Scientist: The target is an antitoxin component of a toxin-antitoxin system, a ribbon-helix-helix domain protein from Bacillota. The binder is a nanobody, and both chains are numbered straight through from their first residue.

Target sequence: MMEAIYTFNGKDITMNVCLQIRAVVNIIQEQLNLSFEDAMLEFYRSETYKTLQQTENALWAESPEFITDMFFAEREGREF
Starting binder sequence: EVQLVESGGGLVQAGGSLRLSCVASGITGGLYHMAWYRQPPGNERDWVATILREQTFYADSVKGRFTVSRDNAKNTLYLQMNSLEPEDTATYYCWDVGRRIWGQGTLVTVSS

Here is the predicted structure of the unmutated complex.
């Protein structure tokens, strides 16, 4: 049996993280007028995505809009 | 620019209590998504607690003993530490998740 990709306090939260990734990528896709694949690549390269992967930060529990705001602040070089 | 400064650390006997503060300066939007970490001497930084707008999360090792809270009127994050044990000895750091900024740390030493 494979280990869960993402865990938090010993619980498998892989689905929670994956749903957030999809939700955030959809917003990025719409706002930047990109294909899903291109929006996904933009997100995966960001420090925001790396922060989301560190599950103890509990960023996966925020709204997709919160996470997307972090992404655009980073991309635009402005303070969050 | 945002800066985070922890305070309230010190020497305390096992079983005692201590309250840490983390004061943010240069902030315009409040403290929303914040965390506490700690680094025991000679070890890696370990997660302690995270606070969102209304939810809190705790590492199993501190659950029931530590309470994280926030006072946005004072731009201050708190960590109330009760029933302290020698293994709680560490430098404690606050972390602003959204802004990705660390504080400077405050040392807590728990003696037997």
């Amino acid at each position: 049996m494979m280990e869960a990709i993402y865990t938090f306090n010993g619980k498998d939260i892989t689905m929670n993280v994956c749903l957030q990734i999809r939700a955030v990528v959809n917003i990025i896709q719409e706002q930047l007028n990109l294909s899903f694949e291109d929006a996904m690549l933009e997100f995966y390269r960001s420090e925001t995505y790396k922060t989301l992967q560190q599950t103890e930060n509990a960023l996966w529990a925020e709204s997709p809009e919160f996470i997307t705001d972090m992404f655009f602040a980073e991309r635009e070089g402005r303070e969050f | 620019e945002v800066q985070l400064v922890e305070s309230g650390g010190g020497l305390v006997q096992a079983g005692g209590s201590l309250r840490l503060s983390c004061v943010a300066s240069g902030i315009t939007g409040g403290l929303y998504h914040m965390a506490w970490y700690r680094q025991p001497p000679g070890n890696e930084r370990d997660w302690v607690a995270t606070i969102l707008r209304e939810q809190t999360f705790y590492a199993d090792s501190v659950k029931g003993r530590f309470t994280v809270s926030r006072d946005n009127a004072k731009n201050t994050l708190y960590l109330q530490m009760n029933s302290l044990e020698p293994e709680d000895t560490a430098t404690y750091y606050c972390w602003d998740v959204g802004r990705r900024i660390w504080g400077q740390g405050t040392l807590v030493t728990v003696s037997s």

Structures and outcomes alike are computed here: a model's rating of each predicted interface, not a lab measurement, settles how a mutant fares.

If we choose V97A, in CDR3, does the binder hold the target more firmly?

Colleague: No, the prediction is a far weaker hold, so V97 stays. In the starting design, V97 packs against the target's N57. With alanine, the model no longer places this residue confidently against the target. Alanine is smaller, so it probably offers too little surface here.

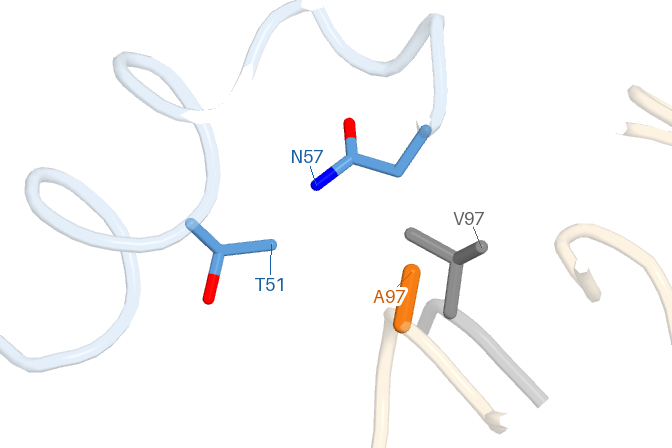
Close-up of V97A, with the old side chain gray, the new one orange and the target's T51 and N57 blue. Here and below, any dashes link polar atoms that lie close in one sampled model; the text follows the consensus of the predictions, so the two can differ.

Scientist: Take F57L/Y58S in CDR2 together with R99N in CDR3. Does that mutant bind more or less avidly than the working design?

Colleague: Less avidly, by prediction, and none of the three is kept. F57 packs on the target's F8, A58 and A61, while L57 keeps only F8. S58 retains the backbone hydrogen bond to the target's N9. N99 even gains a hydrogen bond to the backbone of F80, which R99 only grazes. Leucine's smaller, non-aromatic side chain may cover too little of the target, but with three mutations together the blame can't be assigned.

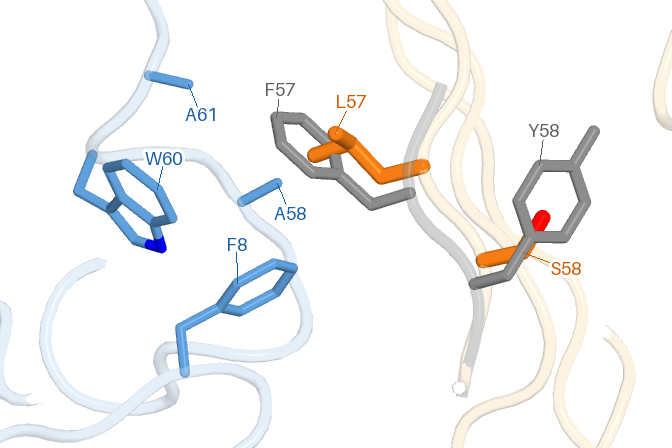
Close-up of F57L and Y58S with the target's F8, A58, W60 and A61.

Scientist: Back to position 97. Does V97H strengthen or weaken the complex?

Colleague: It weakens it greatly, according to the model, and valine stays. Again the packing on the target's N57 is not confidently reproduced. Histidine is larger than valine but also more polar, so bulk alone doesn't seem to satisfy this spot.

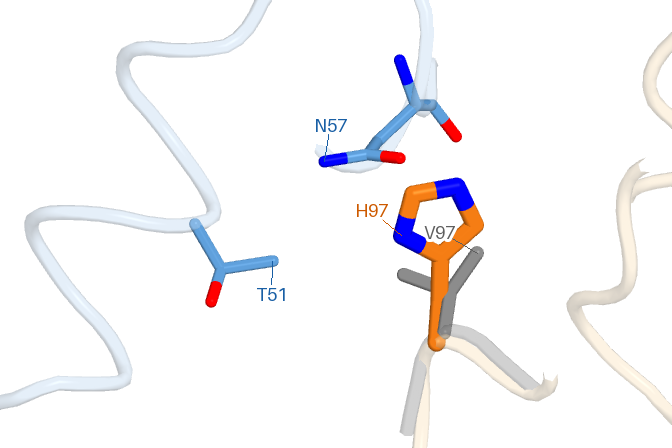
Close-up of V97H, laid onto the earlier design's pose, with the target's T51 and N57.

Scientist: How does Y58D/A59S/V97A rank against the working design?

Colleague: Far below it, as predicted, so nothing carries forward. The starting Y58 makes a backbone hydrogen bond to the target's N9, A59 lies close to the same residue, and V97 packs on N57. None of the three replacements is placed with confidence. V97A alone is already predicted to be very damaging, so it may account for much of the loss. What Y58D and A59S add remains unknown.

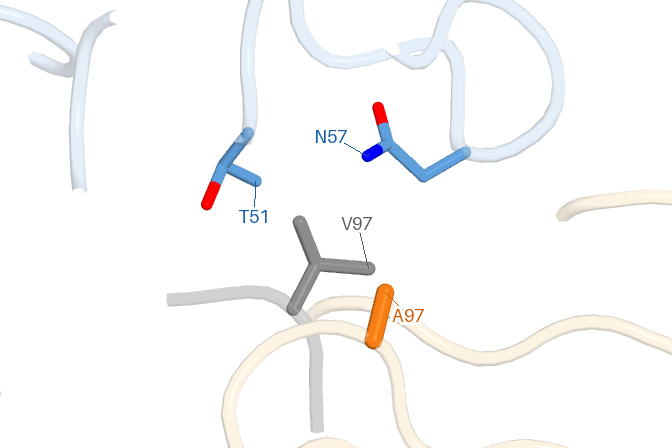
Close-up of V97A in this triple mutant, with the target's T51 and N57.

Scientist: And if I introduce T50H, in CDR2, does binding go down?

Colleague: Yes, the predicted drop is large, and T50 is retained. Its side chain hydrogen-bonds to the backbone of the target's E56, and it also packs on A58. The model finds no dependable placement for H50. Histidine is much bulkier than threonine and may simply not fit in the same space.

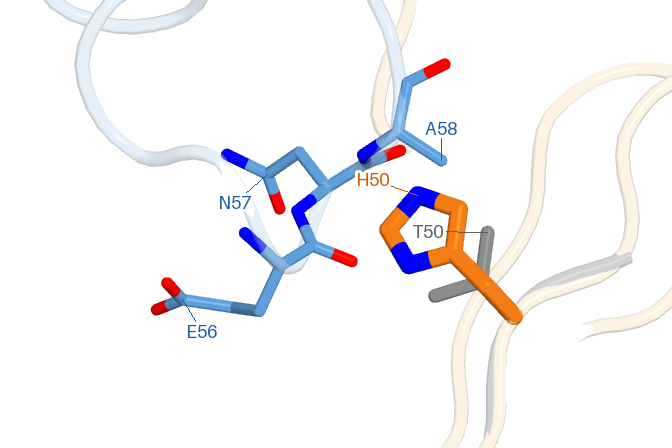
Close-up of T50H, laid onto the earlier design's pose, with the target's E56, N57 and A58.

Scientist: For R99H, which way does binding move, if at all?

Colleague: Downward in the prediction, so R99 stays. H99 packs on the target's F80, which R99 only grazes. Elsewhere the binder's R53 gains a salt bridge with the target's E62, but H33 loses its packing on L59 and F66, and Y37 loses E56. Gains and losses are mixed, and the contacts don't clearly explain the result.

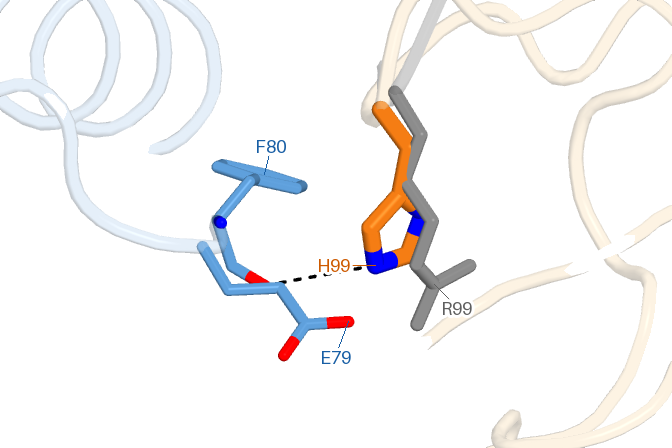
Close-up of R99H with the target's E79 and F80.

Scientist: Next door is G98P. Does the binder hold on more firmly with it?

Colleague: Yes, more firmly, by prediction, and P98 joins the working design. G98 sits near the target's M70 and F80 with little contact, whereas P98 packs on F66, M70 and F80. The likely benefit is nonpolar surface that glycine lacks. R53 also gains a salt bridge with the target's E62, while H33 loses F66 and Y37 loses E56.

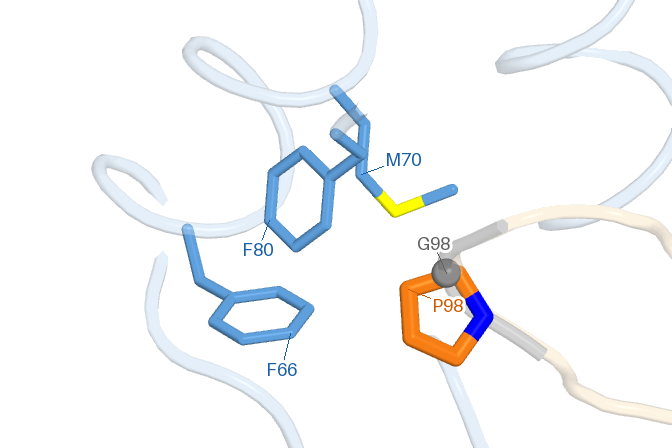
Close-up of G98P with the target's F66, M70 and F80.

Scientist: With P98 in place, is the F57W mutant more or less avid than the working design?

Colleague: More avid, the model says, so W57 is carried forward too. Both F57 and W57 pack on the target's F8 and A58. Tryptophan's larger aromatic surface may fill that site better. The binder's R100 also gains a salt bridge with the target's E74, though the contacts don't show how the two changes are linked.

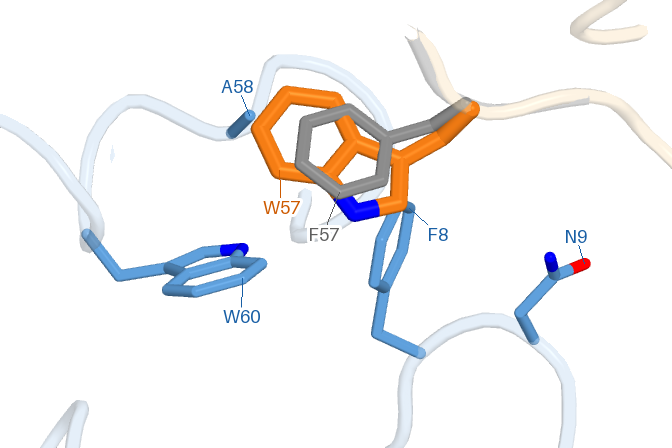
Close-up of F57W with the target's F8, N9, A58 and W60.

Scientist: Does Y58Q strengthen or weaken the complex?

Colleague: Neither; predicted binding stays about the same, and Y58 is kept. Both tyrosine and glutamine only brush the target's N9, so there is probably little here for the side chain to win or lose.

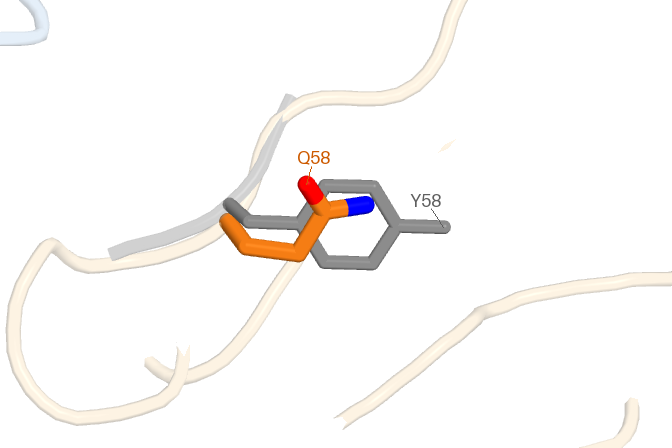
Close-up of Y58Q, where no target residue is close enough to be drawn.

Scientist: Where does R100L, in CDR3, rank against the working design?

Colleague: Far below it, in the prediction, so R100 stays for now. R100 packs on the target's E47 and forms the salt bridge with E74. L100 packs on T51, M70 and E74 instead, but an uncharged side chain can't keep that salt bridge, which may be costly. The binder also shifts on the target: W47 loses F8 and L52 loses A61.

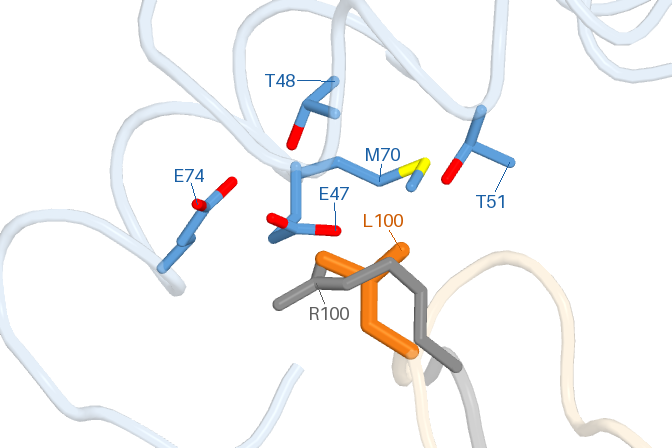
Close-up of R100L with the target's E47, T48, T51, M70 and E74.

Scientist: If I introduce W57Y, does binding drop?

Colleague: Yes, it is expected to drop, and W57 remains. W57 packs on the target's F8 and A58, while Y57 keeps only F8. Tyrosine is still aromatic but smaller, so it probably covers less of the site.

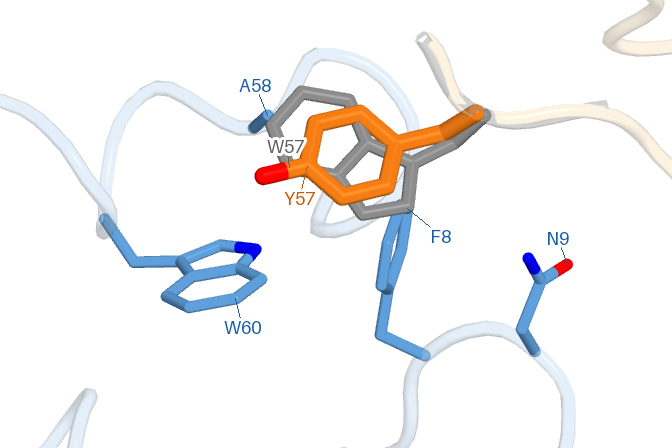
Close-up of W57Y with the target's F8, N9, A58 and W60.

Scientist: Now Y58V/V97I/R100Y together. What direction does binding take?

Colleague: Sharply downward, by prediction, and all three are dropped. V58 has no steady target contact, and I97 still packs on the target's N57. Y100 hydrogen-bonds to T48 and packs on M70, but the contact with E47 and the salt bridge with E74 are gone. Losing that charge pairing may matter, though the mutant can't separate the three mutations.

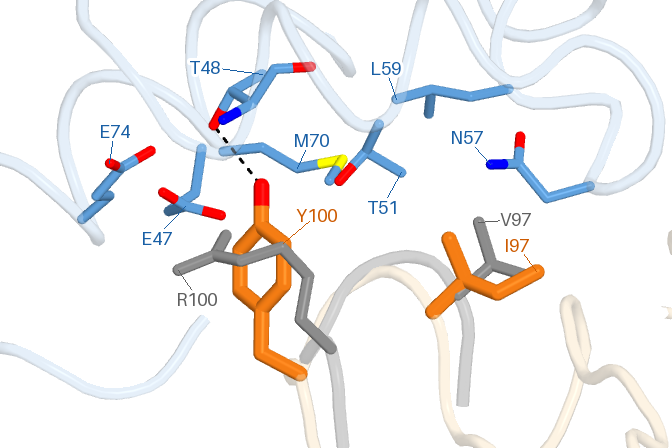
Close-up of V97I and R100Y with the target's E47, T48, T51, N57, L59, M70 and E74.

Scientist: Suppose we choose E54S/T56I in CDR2 along with R100L. Is the hold firmer?

Colleague: No, less firm, as modelled, so the working design is unchanged. Positions 54 and 56 have no steady target contact before or after. L100 again packs on the target's T51, M70 and E74 and gives up the salt bridge, a plausible cost. The predicted loss is smaller than for R100L alone, but the contacts don't show why.

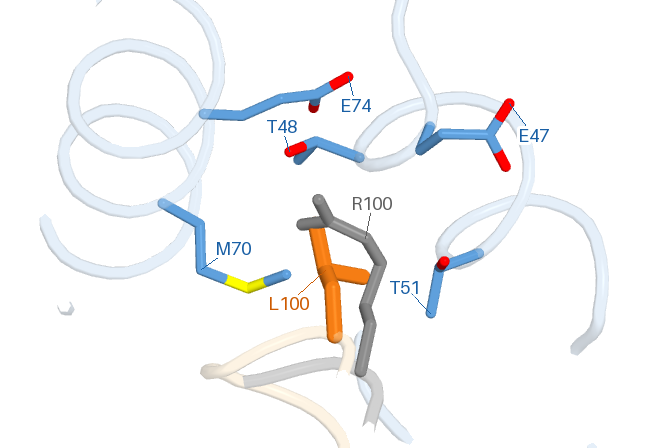
Close-up of R100L in this triple mutant, with the target's E47, T48, T51, M70 and E74.

Scientist: Is the L52S/W57Y/P98L mutant more or less avid than the working design?

Colleague: Far less avid, in the model's view, so L52, W57 and P98 all stay. S52 loses L52's packing on the target's A61. Y57 keeps F8 and A58 this time, and L98 keeps all of P98's contacts. Elsewhere, H33 loses its hydrogen bond to the backbone of the target's N57, and R100 loses its salt bridge with E74. Serine's small polar side chain may suit the A61 contact poorly, but the mutations aren't separated.

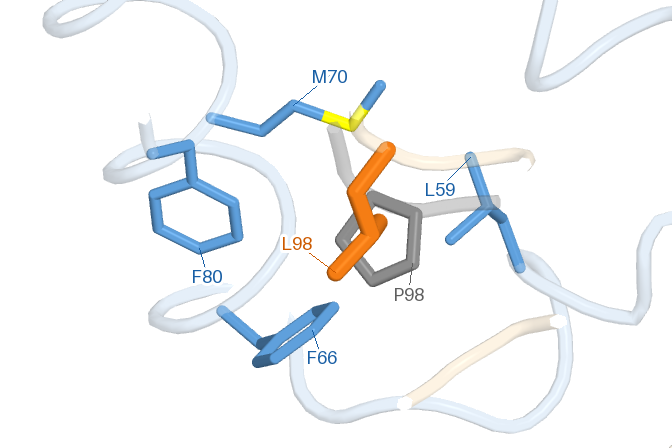
Close-up of P98L with the target's L59, F66, M70 and F80.

Scientist: What about E54S/W95R/R100L? Does it strengthen or weaken the complex?

Colleague: It strengthens it, by prediction, and all three mutations enter the working design. W95 barely reaches the target's N57, whereas R95 hydrogen-bonds to T51 and Q54. L100 packs on E47, T51, M70 and E74, though the salt bridge is lost. S54 still touches nothing steadily. Since R100L alone is predicted to be harmful, the polar contacts of R95 may compensate, but W95R is never tested by itself.

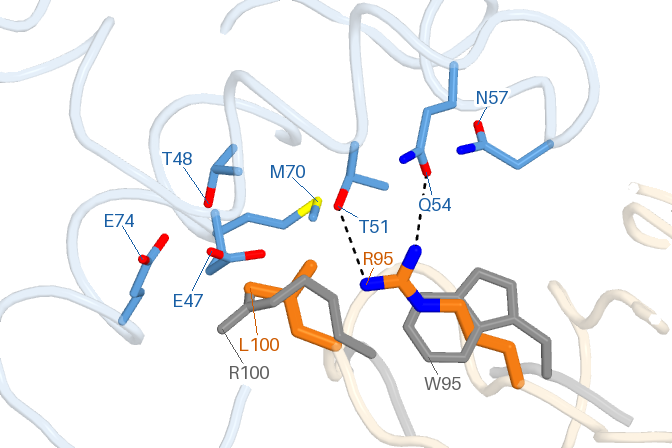
Close-up of W95R and R100L with the target's E47, T48, T51, Q54, N57, M70 and E74.

Scientist: On that new background, how does L52Y rank?

Colleague: Far below the working design, the prediction says, so L52 stays. L52 lies lightly against the target's A58, A61 and E62. Y52 packs on E62, but W47 loses its hydrogen bond to the backbone of E56. The larger tyrosine may disturb its surroundings.

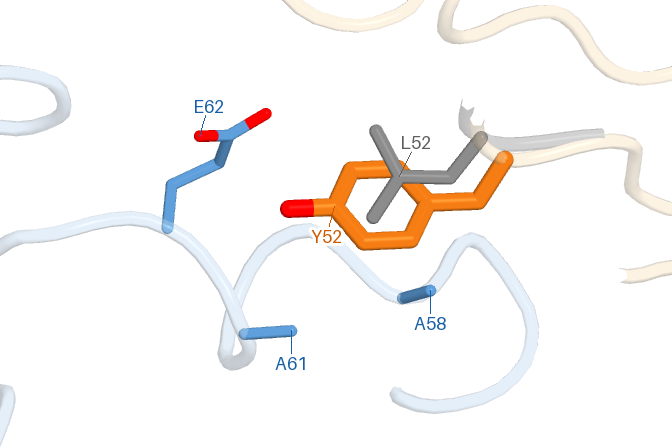
Close-up of L52Y with the target's A58, A61 and E62.

Scientist: So which design ends up best?

Colleague: The one carrying E54S, F57W, W95R, G98P and R100L, predicted to bind far better than the start. Whether it really binds is unknown.

Final binder sequence: EVQLVESGGGLVQAGGSLRLSCVASGITGGLYHMAWYRQPPGNERDWVATILRSQTWYADSVKGRFTVSRDNAKNTLYLQMNSLEPEDTATYYCRDVPRLIWGQGTLVTVSS

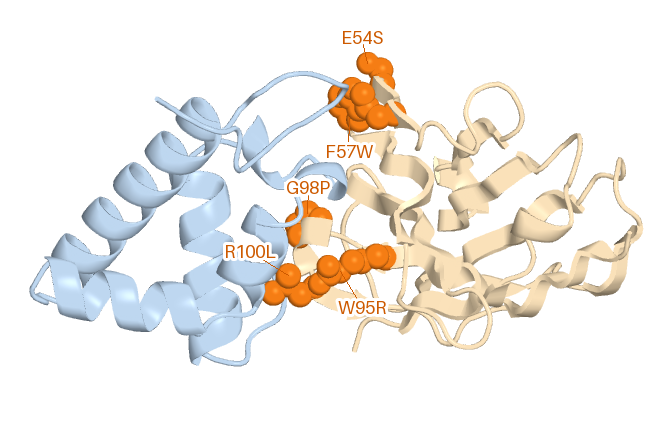
The whole final complex, target pale blue and binder pale orange, with the side chains that differ from the start as orange spheres.

Scientist: What does this target want from a binder, then?

Colleague: The predictions favor nonpolar surface in two places. Position 57 wants a large aromatic against the target's F8 and A58: tryptophan outranks both phenylalanine and tyrosine in single swaps. Position 98 gains from proline against F66, M70 and F80; leucine keeps those contacts, but is tried only within a losing combination.

Position 97 favors valine beside N57. Alanine and histidine are both predicted to be very damaging, and isoleucine is untested alone. Keep T50 as well, whose side chain hydrogen-bonds to the backbone of E56, and avoid histidine there. At 52, leucine is the safe choice: tyrosine is heavily penalized, and serine appears only in a losing combination.

Treat 95 and 100 together. Arginine at 95 can hydrogen-bond to T51 and Q54 while leucine at 100 packs around M70, but R100L without W95R is predicted to lose. The share owed to each, or to E54S, is unresolved.

Around these, H33 hydrogen-bonds to E62 and the backbone of N57, W47 does so to the backbone of E56, and R53 pairs its positive charge with E62. Position 58 tolerates glutamine, so it is a poor place to look for gains. At 99, histidine is predicted to hurt even though it packs on F80, a reminder that one added contact doesn't guarantee a better design.